Design review of a minibinder against a SnoaL-like protein

The target is a SnoaL-like domain-containing protein from Bacteroidota.

Target sequence: MNITDIATAFSNGAFAATYPYLSDQVVWIVVGEKTYAGKTAVTKQCEQVQIYFESVQTDFKTIQIITEAHKVVISGTAAFSKEGQLISFISACDIYEFNARQQLEKITSYCIPEKGI

Starting binder sequence: KVSIKDVLLPYLIFFPGRSRKEIYESLKEKFGDEPIKEFLKENGSEKDLEDLSTEELEKIVKKAEKNQ

Computed backbone of the complex, before any changes:
């Protein structure tokens, strides 16, 4: 997987595919909410998010992907529904920074709830 | 039908830094005050939503899922 593929997998909730590419020192900053520092903390949060995704209907849409040097920026939306009713709708912009070994070192997520919340 | 539990869970997972006051006001607008109090009481809390820690709220939501 190239860095664009790794970032896209993470943004779309395919977290397990990204685990081999996480730096041991990876940091995931959800701006204004929480920071997950280290591979163990990041993967633990990914597993909690994955459990949630499996409990609802998910509809992920990618709006824009920008790749420049060792950075990938992905903007998009996530809609979560249960029994045909919208629970929440989140607009997000995720910034992925890779080290020289093409391992994911930093994830910065800007998340905005727009509907259902 | 979207329940109080269904609205709370995304807050805990994606927005853990949100104040309990913000969460309460969003829930109150959608469900009203009495259903929120009843939900908390039915799932083991006599505290108001604004007084709950993240861990306490997580336990309440998990208990509500088990009771479905």
């Amino acid at each position: 997987m190239n860095i664009t593929d790794i970032a896209t997998a993470f943004s779309n909730g395919a977290f397990a595919a990204t685990y081999p590419y996480l730096s041991d020192q990876v940091v995931w900053i959800v701006v204004g909410e929480k920071t997950y520092a280290g591979k163990t903390a990041v993967t633990k949060q990914c597993e909690q998010v994955q459990i949630y995704f499996e409990s609802v209907q998910t509809d992920f849409k990618t709006i824009q992907i920008i790749t420049e040097a060792h950075k990938v920026v992905i903007s998009g939306t996530a809609a979560f529904s249960k029994e045909g009713q919208l629970i929440s709708f989140i607009s997000a912009c995720d910034i992925y920074e890779f080290n020289a070994r093409q391992q994911l070192e930093k994830i910065t997520s800007y998340c905005i709830p727009e509907k259902g919340i | 039908k979207v329940s109080i539990k269904d609205v709370l869970l995304p807050y805990l997972i994606f927005f853990p830094g949100r104040s309990r006051k913000e969460i309460y006001e969003s829930l109150k607008e959608k469900f009203g005050d009495e259903p929120i109090k009843e939900f908390l009481k039915e799932n083991g809390s006599e505290k108001d939503l604004e007084d709950l820690s993240t861990e306490e709220l997580e336990k309440i939501v998990k208990k509500a899922e088990k009771n479905q």

Nothing here was measured experimentally, and all structures and effects on binding are computational predictions.

The first mutant, P16D, is predicted to bind more weakly than the starting design, which remains the incumbent. P16 lies in the binder loop after helix 1 and rests against target E33 and K34. The aspartate version cannot be placed on the target with confidence. It may suffer from losing proline's rigidity, or from bringing a negative charge close to E33.

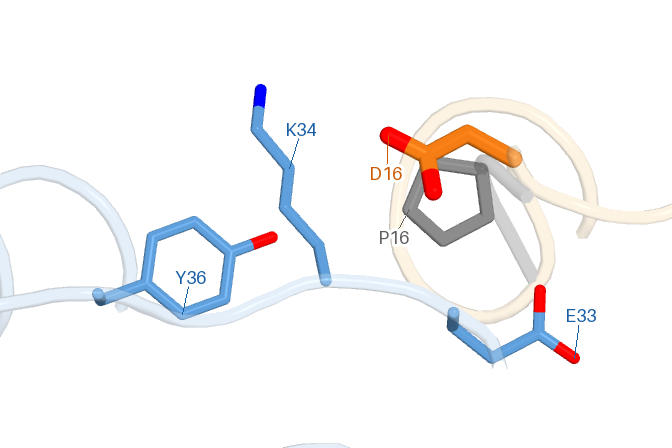
P16D beside target E33, K34 and Y36, with the old side chain in gray, the new one in orange and target residues in blue. Each close-up shows one of several predicted models, with close polar atoms joined by dashes; the discussion ignores those that don't recur across predictions.

I13K also ranks worse. In helix 1, I13 touches target V49 and Y52 while its backbone hydrogen-bonds to target Q45. No reliable complex emerges with lysine, plausibly because a flexible, charged side chain is a poor match for this nonpolar patch.

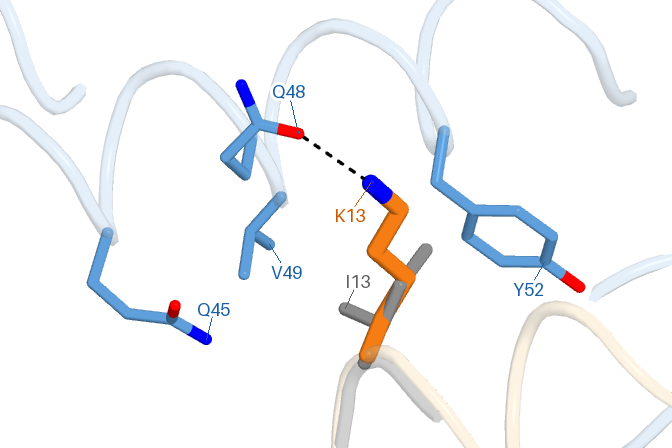
I13K with target Q45, Q48, V49 and Y52.

K5D is computed to be strongly unfavorable. Binder K5, in helix 1, sits near target K82, so reversing its charge might seem to turn repulsion into attraction. Yet the mutant has no dependable binding mode, and the original contacts do not explain why.

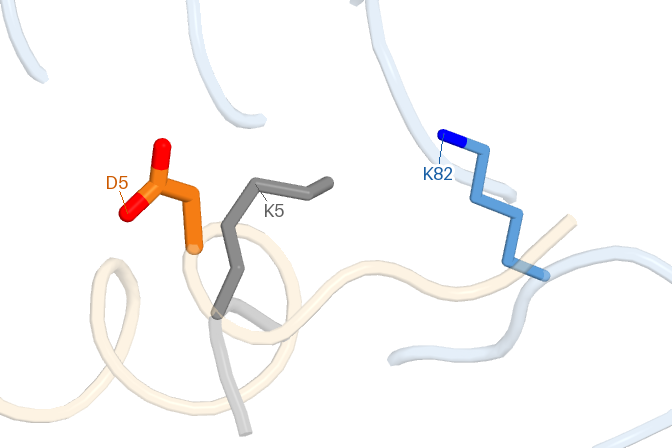
K5D with target K82.

V7L ranks about level with the incumbent and is not kept. V7 in helix 1 has no steady contact with the target. The longer leucine reaches target I87, but binder D6 loses its own contact with that residue, so the gain and loss may cancel.

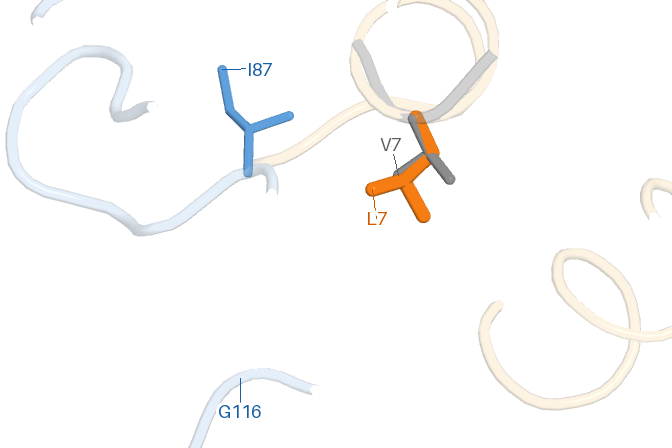
V7L with target I87 and G116.

With S26E, predicted affinity is essentially unchanged. Neither serine nor glutamate at this helix 2 position engages the target consistently, and the added charge finds no partner there. Serine stays.

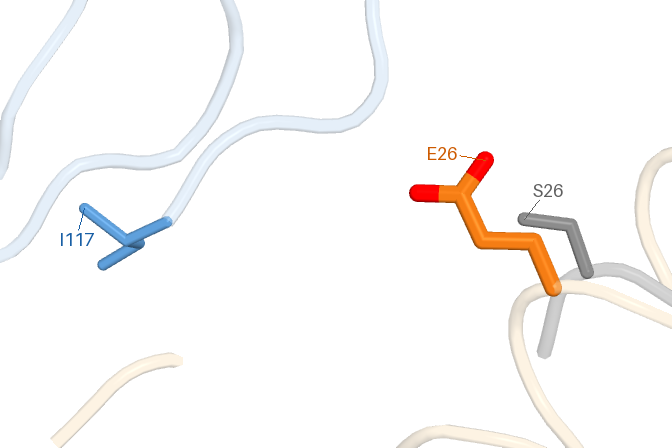
S26E with target I117.

F15W is computed to be neutral and is set aside. In the binder loop, F15 lies against target E33, I90, C111 and P113. Tryptophan keeps the contacts with E33, I90 and P113 and exchanges nonpolar contact at C111 for a hydrogen bond to its backbone. The site accommodates the larger ring, but the new bond brings no net benefit.

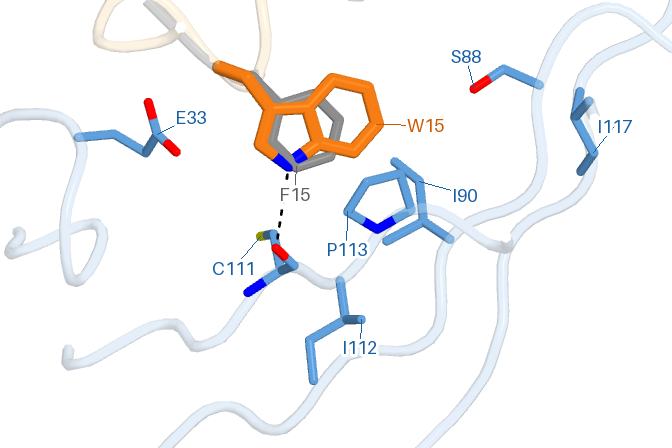
F15W with target E33, I90, C111, P113 and nearby residues.

D6H is expected to reduce affinity. From helix 1, D6 forms a salt bridge with target K82 and touches target I87. The histidine mutant's position on the target is uncertain. A mostly neutral ring cannot replace the carboxylate in a salt bridge, which is a likely cause.

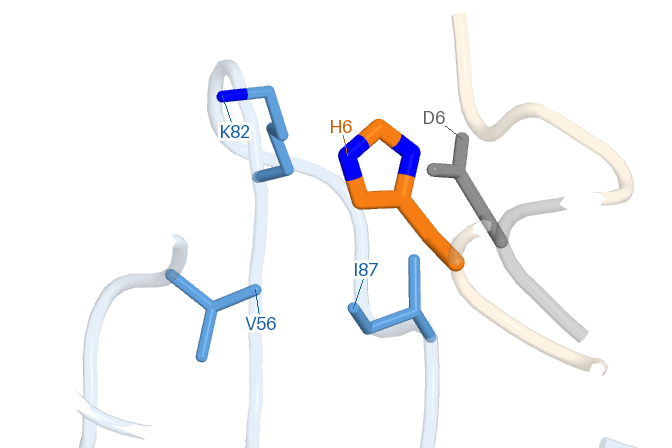
D6H with target V56, K82 and I87.

D6E, by comparison, ranks about the same as the incumbent. Glutamate preserves the salt bridge and lies against target K82, although it no longer touches I87. The two edits together suggest that negative charge matters more here than side-chain length. D6 is retained.

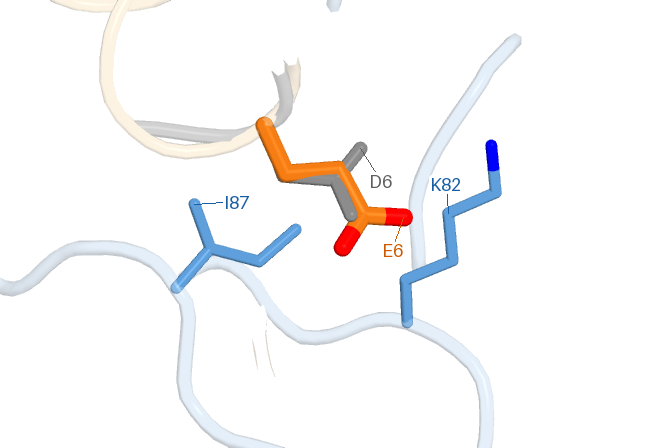
D6E with target K82 and I87.

I60V makes no appreciable difference to predicted binding and is not adopted. The position is in binder helix 4, away from the interface, and neither isoleucine nor the smaller valine has a steady target contact.

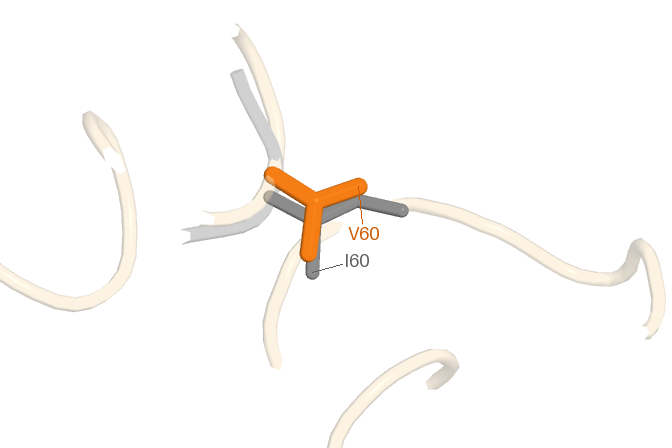
I60V, with no target residue close enough to be drawn.

F15V is predicted to bind much more weakly. The phenylalanine contacts with target E33, I90, C111 and P113 give way to a complex that cannot be modelled reliably. Valine is short and branches next to the backbone, so it may fail to reach the target surface or may disturb the loop's shape.

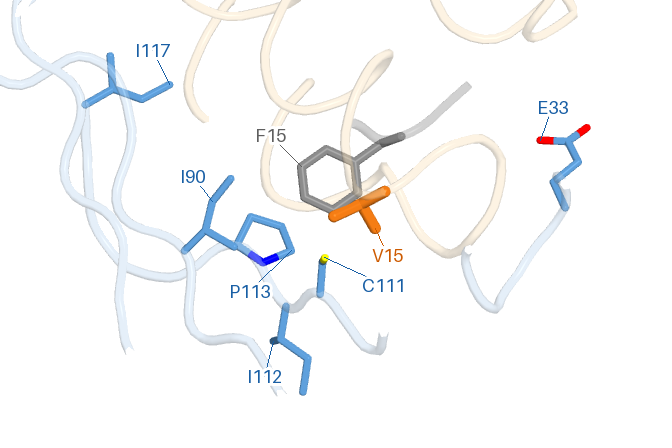
F15V with target E33, I90, C111, P113 and nearby residues.

R18L ranks worse. Binder R18, in the same loop, makes a salt bridge and a backbone hydrogen bond with target E33 and also touches P113. Leucine leaves the binding mode unresolved. It could in principle supply nonpolar contact, but it has no charge to pair with E33.

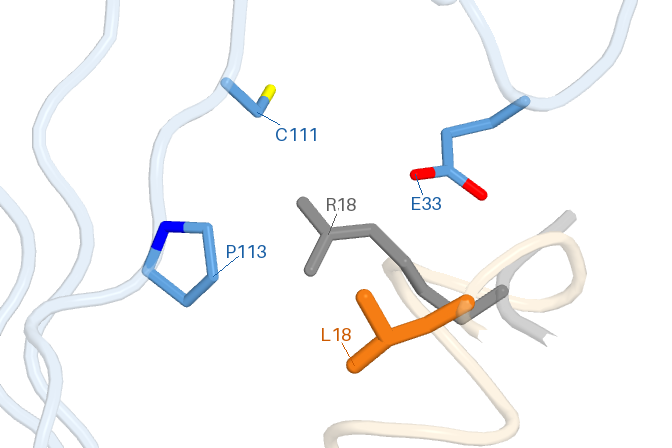
R18L with target E33, C111 and P113.

For L9Q, the computed effect is negligible, and leucine stays. Both side chains lie against target Y52 from helix 1. This contact evidently tolerates a polar, uncharged residue of similar size.

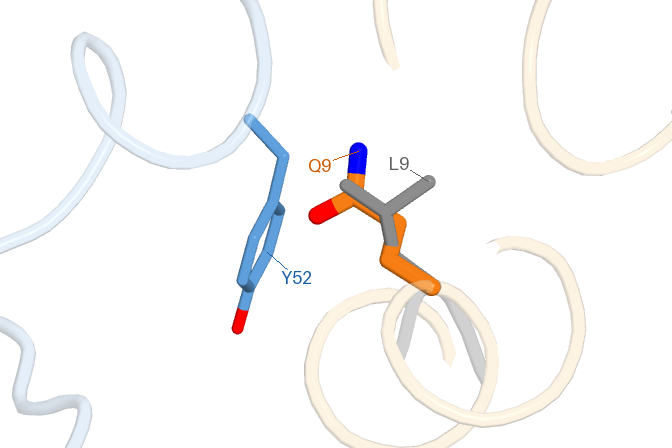
L9Q with target Y52.

F14L is predicted to bind more tightly and becomes the incumbent. Near the end of helix 1, F14 sits among target V49, Y52, F53, F80 and I90. Leucine keeps V49, Y52 and F80 but gives up F53 and I90 in this model. Binder P10 also loses contact with target S88, and binder R18 loses its backbone hydrogen bond to E33. These losses do not account for the improvement. One possibility is that a smaller aliphatic side chain fits this aromatic-rich pocket with less strain.

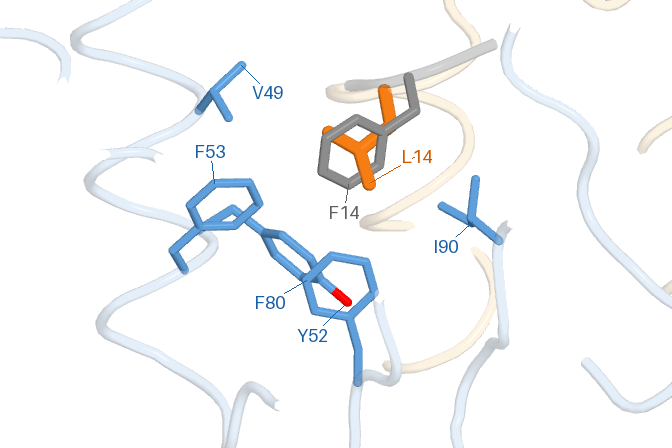
F14L with target V49, Y52, F53, F80 and I90.

Added to F14L, G17E ranks far worse. The loop residue G17 hydrogen-bonds through its backbone to target E33. Glutamate keeps that bond and adds side-chain contact with E33. Binder R18 gains contact with P113 and recovers its backbone bond to E33, while binder L14 loses target Y52. The added contacts are probably outweighed by placing two acids together, or by removing a glycine that lets the loop turn easily.

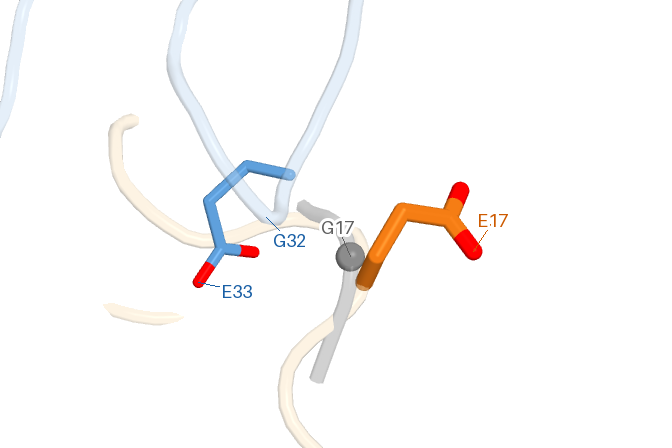
G17E with target G32 and E33.

F15L is expected to enhance affinity, making F14L+F15L the incumbent. Leucine holds on to target E33 and P113 but lets go of I90 and C111. Meanwhile, binder P10 regains target S88, and binder R18 both restores its backbone bond to E33 and forms a hydrogen bond to the backbone of C111. Leucine may be long enough to fill the site, unlike valine, while leaving R18 more room than an aromatic ring does. The valine and tryptophan mutants still carried F14, however, so the comparison is imperfect.

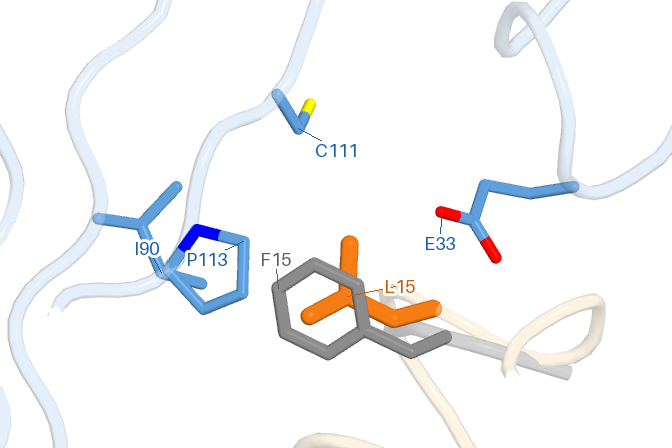
F15L with target E33, I90, C111 and P113.

L14Y is computed to be highly unfavorable. In the incumbent, L14 touches target V49, Y52, F53 and F80, whereas tyrosine yields no trustworthy placement. Phenylalanine was accommodated earlier, so the ring alone is unlikely to be the whole problem. The hydroxyl adds length and polarity, and it may lack both room and a hydrogen-bonding partner in the pocket.

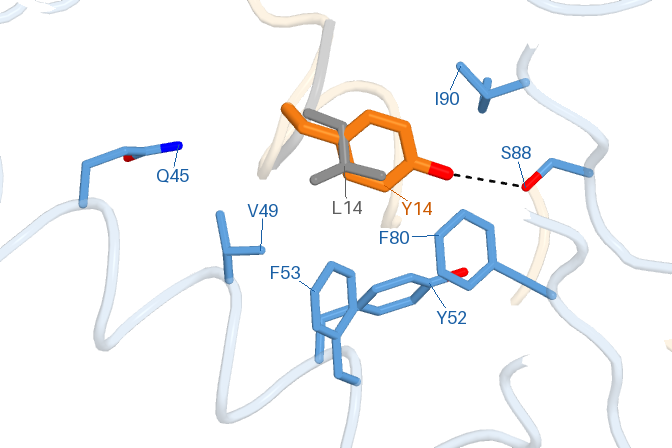
L14Y with target V49, Y52, F53, F80 and nearby residues.

L15K is expected to reduce affinity sharply. Lysine still touches target E33, but it forms no salt bridge and loses P113, and the binder shifts on the target. Binder P16 moves from E33 and K34 to P113, binder P10 picks up I87, and binder R18 loses its backbone bond to E33. Despite the nearby acid, position 15 appears to need a nonpolar side chain to keep the loop seated.

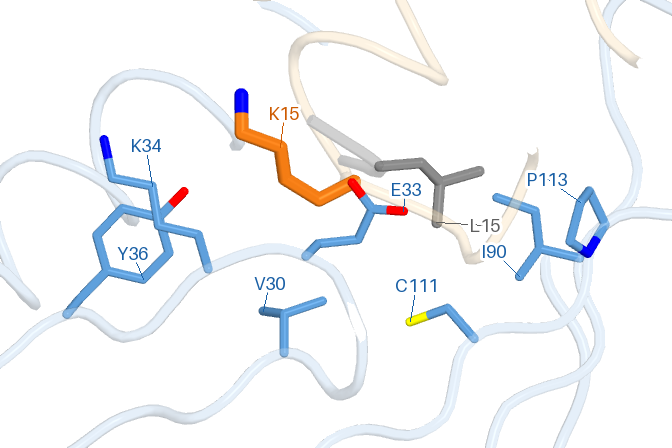
L15K with target E33, K34, P113 and nearby residues.

R18Y is predicted to bind more weakly than F14L+F15L. Tyrosine retains the backbone bond to target E33 and the contact with P113, but loses the E33 salt bridge and the hydrogen bond to the C111 backbone. Elsewhere, binder Y11 reaches P113, binder L15 reaches C111 and binder E22 pairs with target K115, while binder L14 loses Y52. The gains do not compensate. As with R18L, the result suggests that arginine's charged, hydrogen-bonding tip is hard to replace.

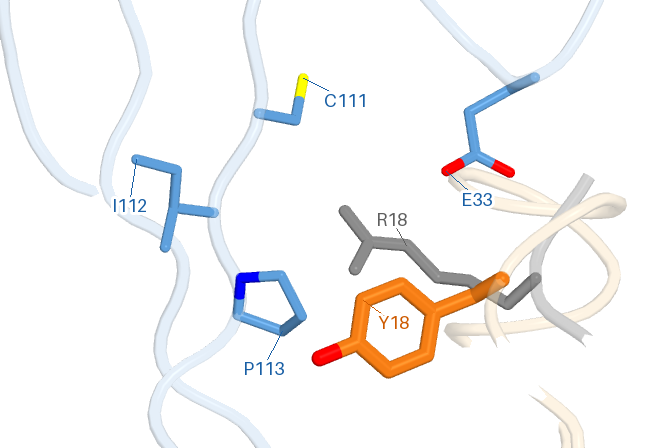
R18Y with target E33, C111, I112 and P113.

K30R is computed to be favorable and is carried forward. In the incumbent, K30 in helix 2 hydrogen-bonds to the backbone of target I117. Arginine instead bonds to the backbone of target L86 and I87 while lying against I117. Its broad guanidinium group can donate hydrogen bonds in several directions, which probably suits this stretch of backbone. Binder K5 is also no longer close to the like charge of target K82, and that may contribute.

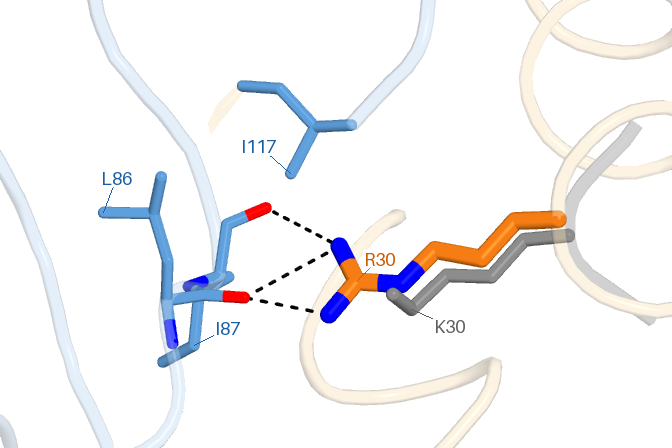
K30R with target L86, I87 and I117.

The best design overall is F14L+F15L+K30R. It ranks far better than the starting design, and its interface is predicted with confidence.

Final binder sequence: KVSIKDVLLPYLILLPGRSRKEIYESLKERFGDEPIKEFLKENGSEKDLEDLSTEELEKIVKKAEKNQ

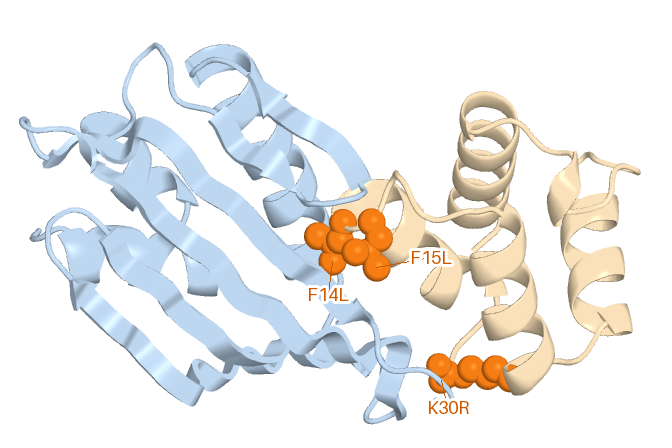
The final complex, with the target in pale blue, the binder in pale orange and the side chains changed by F14L+F15L+K30R as orange spheres.

The predictions favor a binder that covers the target's nonpolar patch around V49, Y52, F53 and F80 with aliphatic side chains from helix 1. Binder I13 and L14 are central, with leucine preferred to phenylalanine at 14. L9 and P10 add contact with target Y52, and position 9 also accepts glutamine. Toward the binder's N terminus, an acid at position 6 pairs with target K82. K1 and V2 make backbone hydrogen bonds to target E83 and Q85, though neither was varied.

In the binder loop, the predictions favor leucine at 15 against target E33 and P113, followed by P16 and G17, and then arginine at 18 to engage both E33 and the C111 backbone. From helix 2, arginine at 30 is preferred for reaching the backbone of target L86 and I87.

The models argue against lysine at binder positions 13 and 15, tyrosine at 14, valine at 15, and acids at 5, 16 and 17. They also disfavor giving up the charge at 6 or 18. Extra contacts alone are a poor guide on this target, where well-fitting nonpolar side chains and well-placed charges appear to matter more.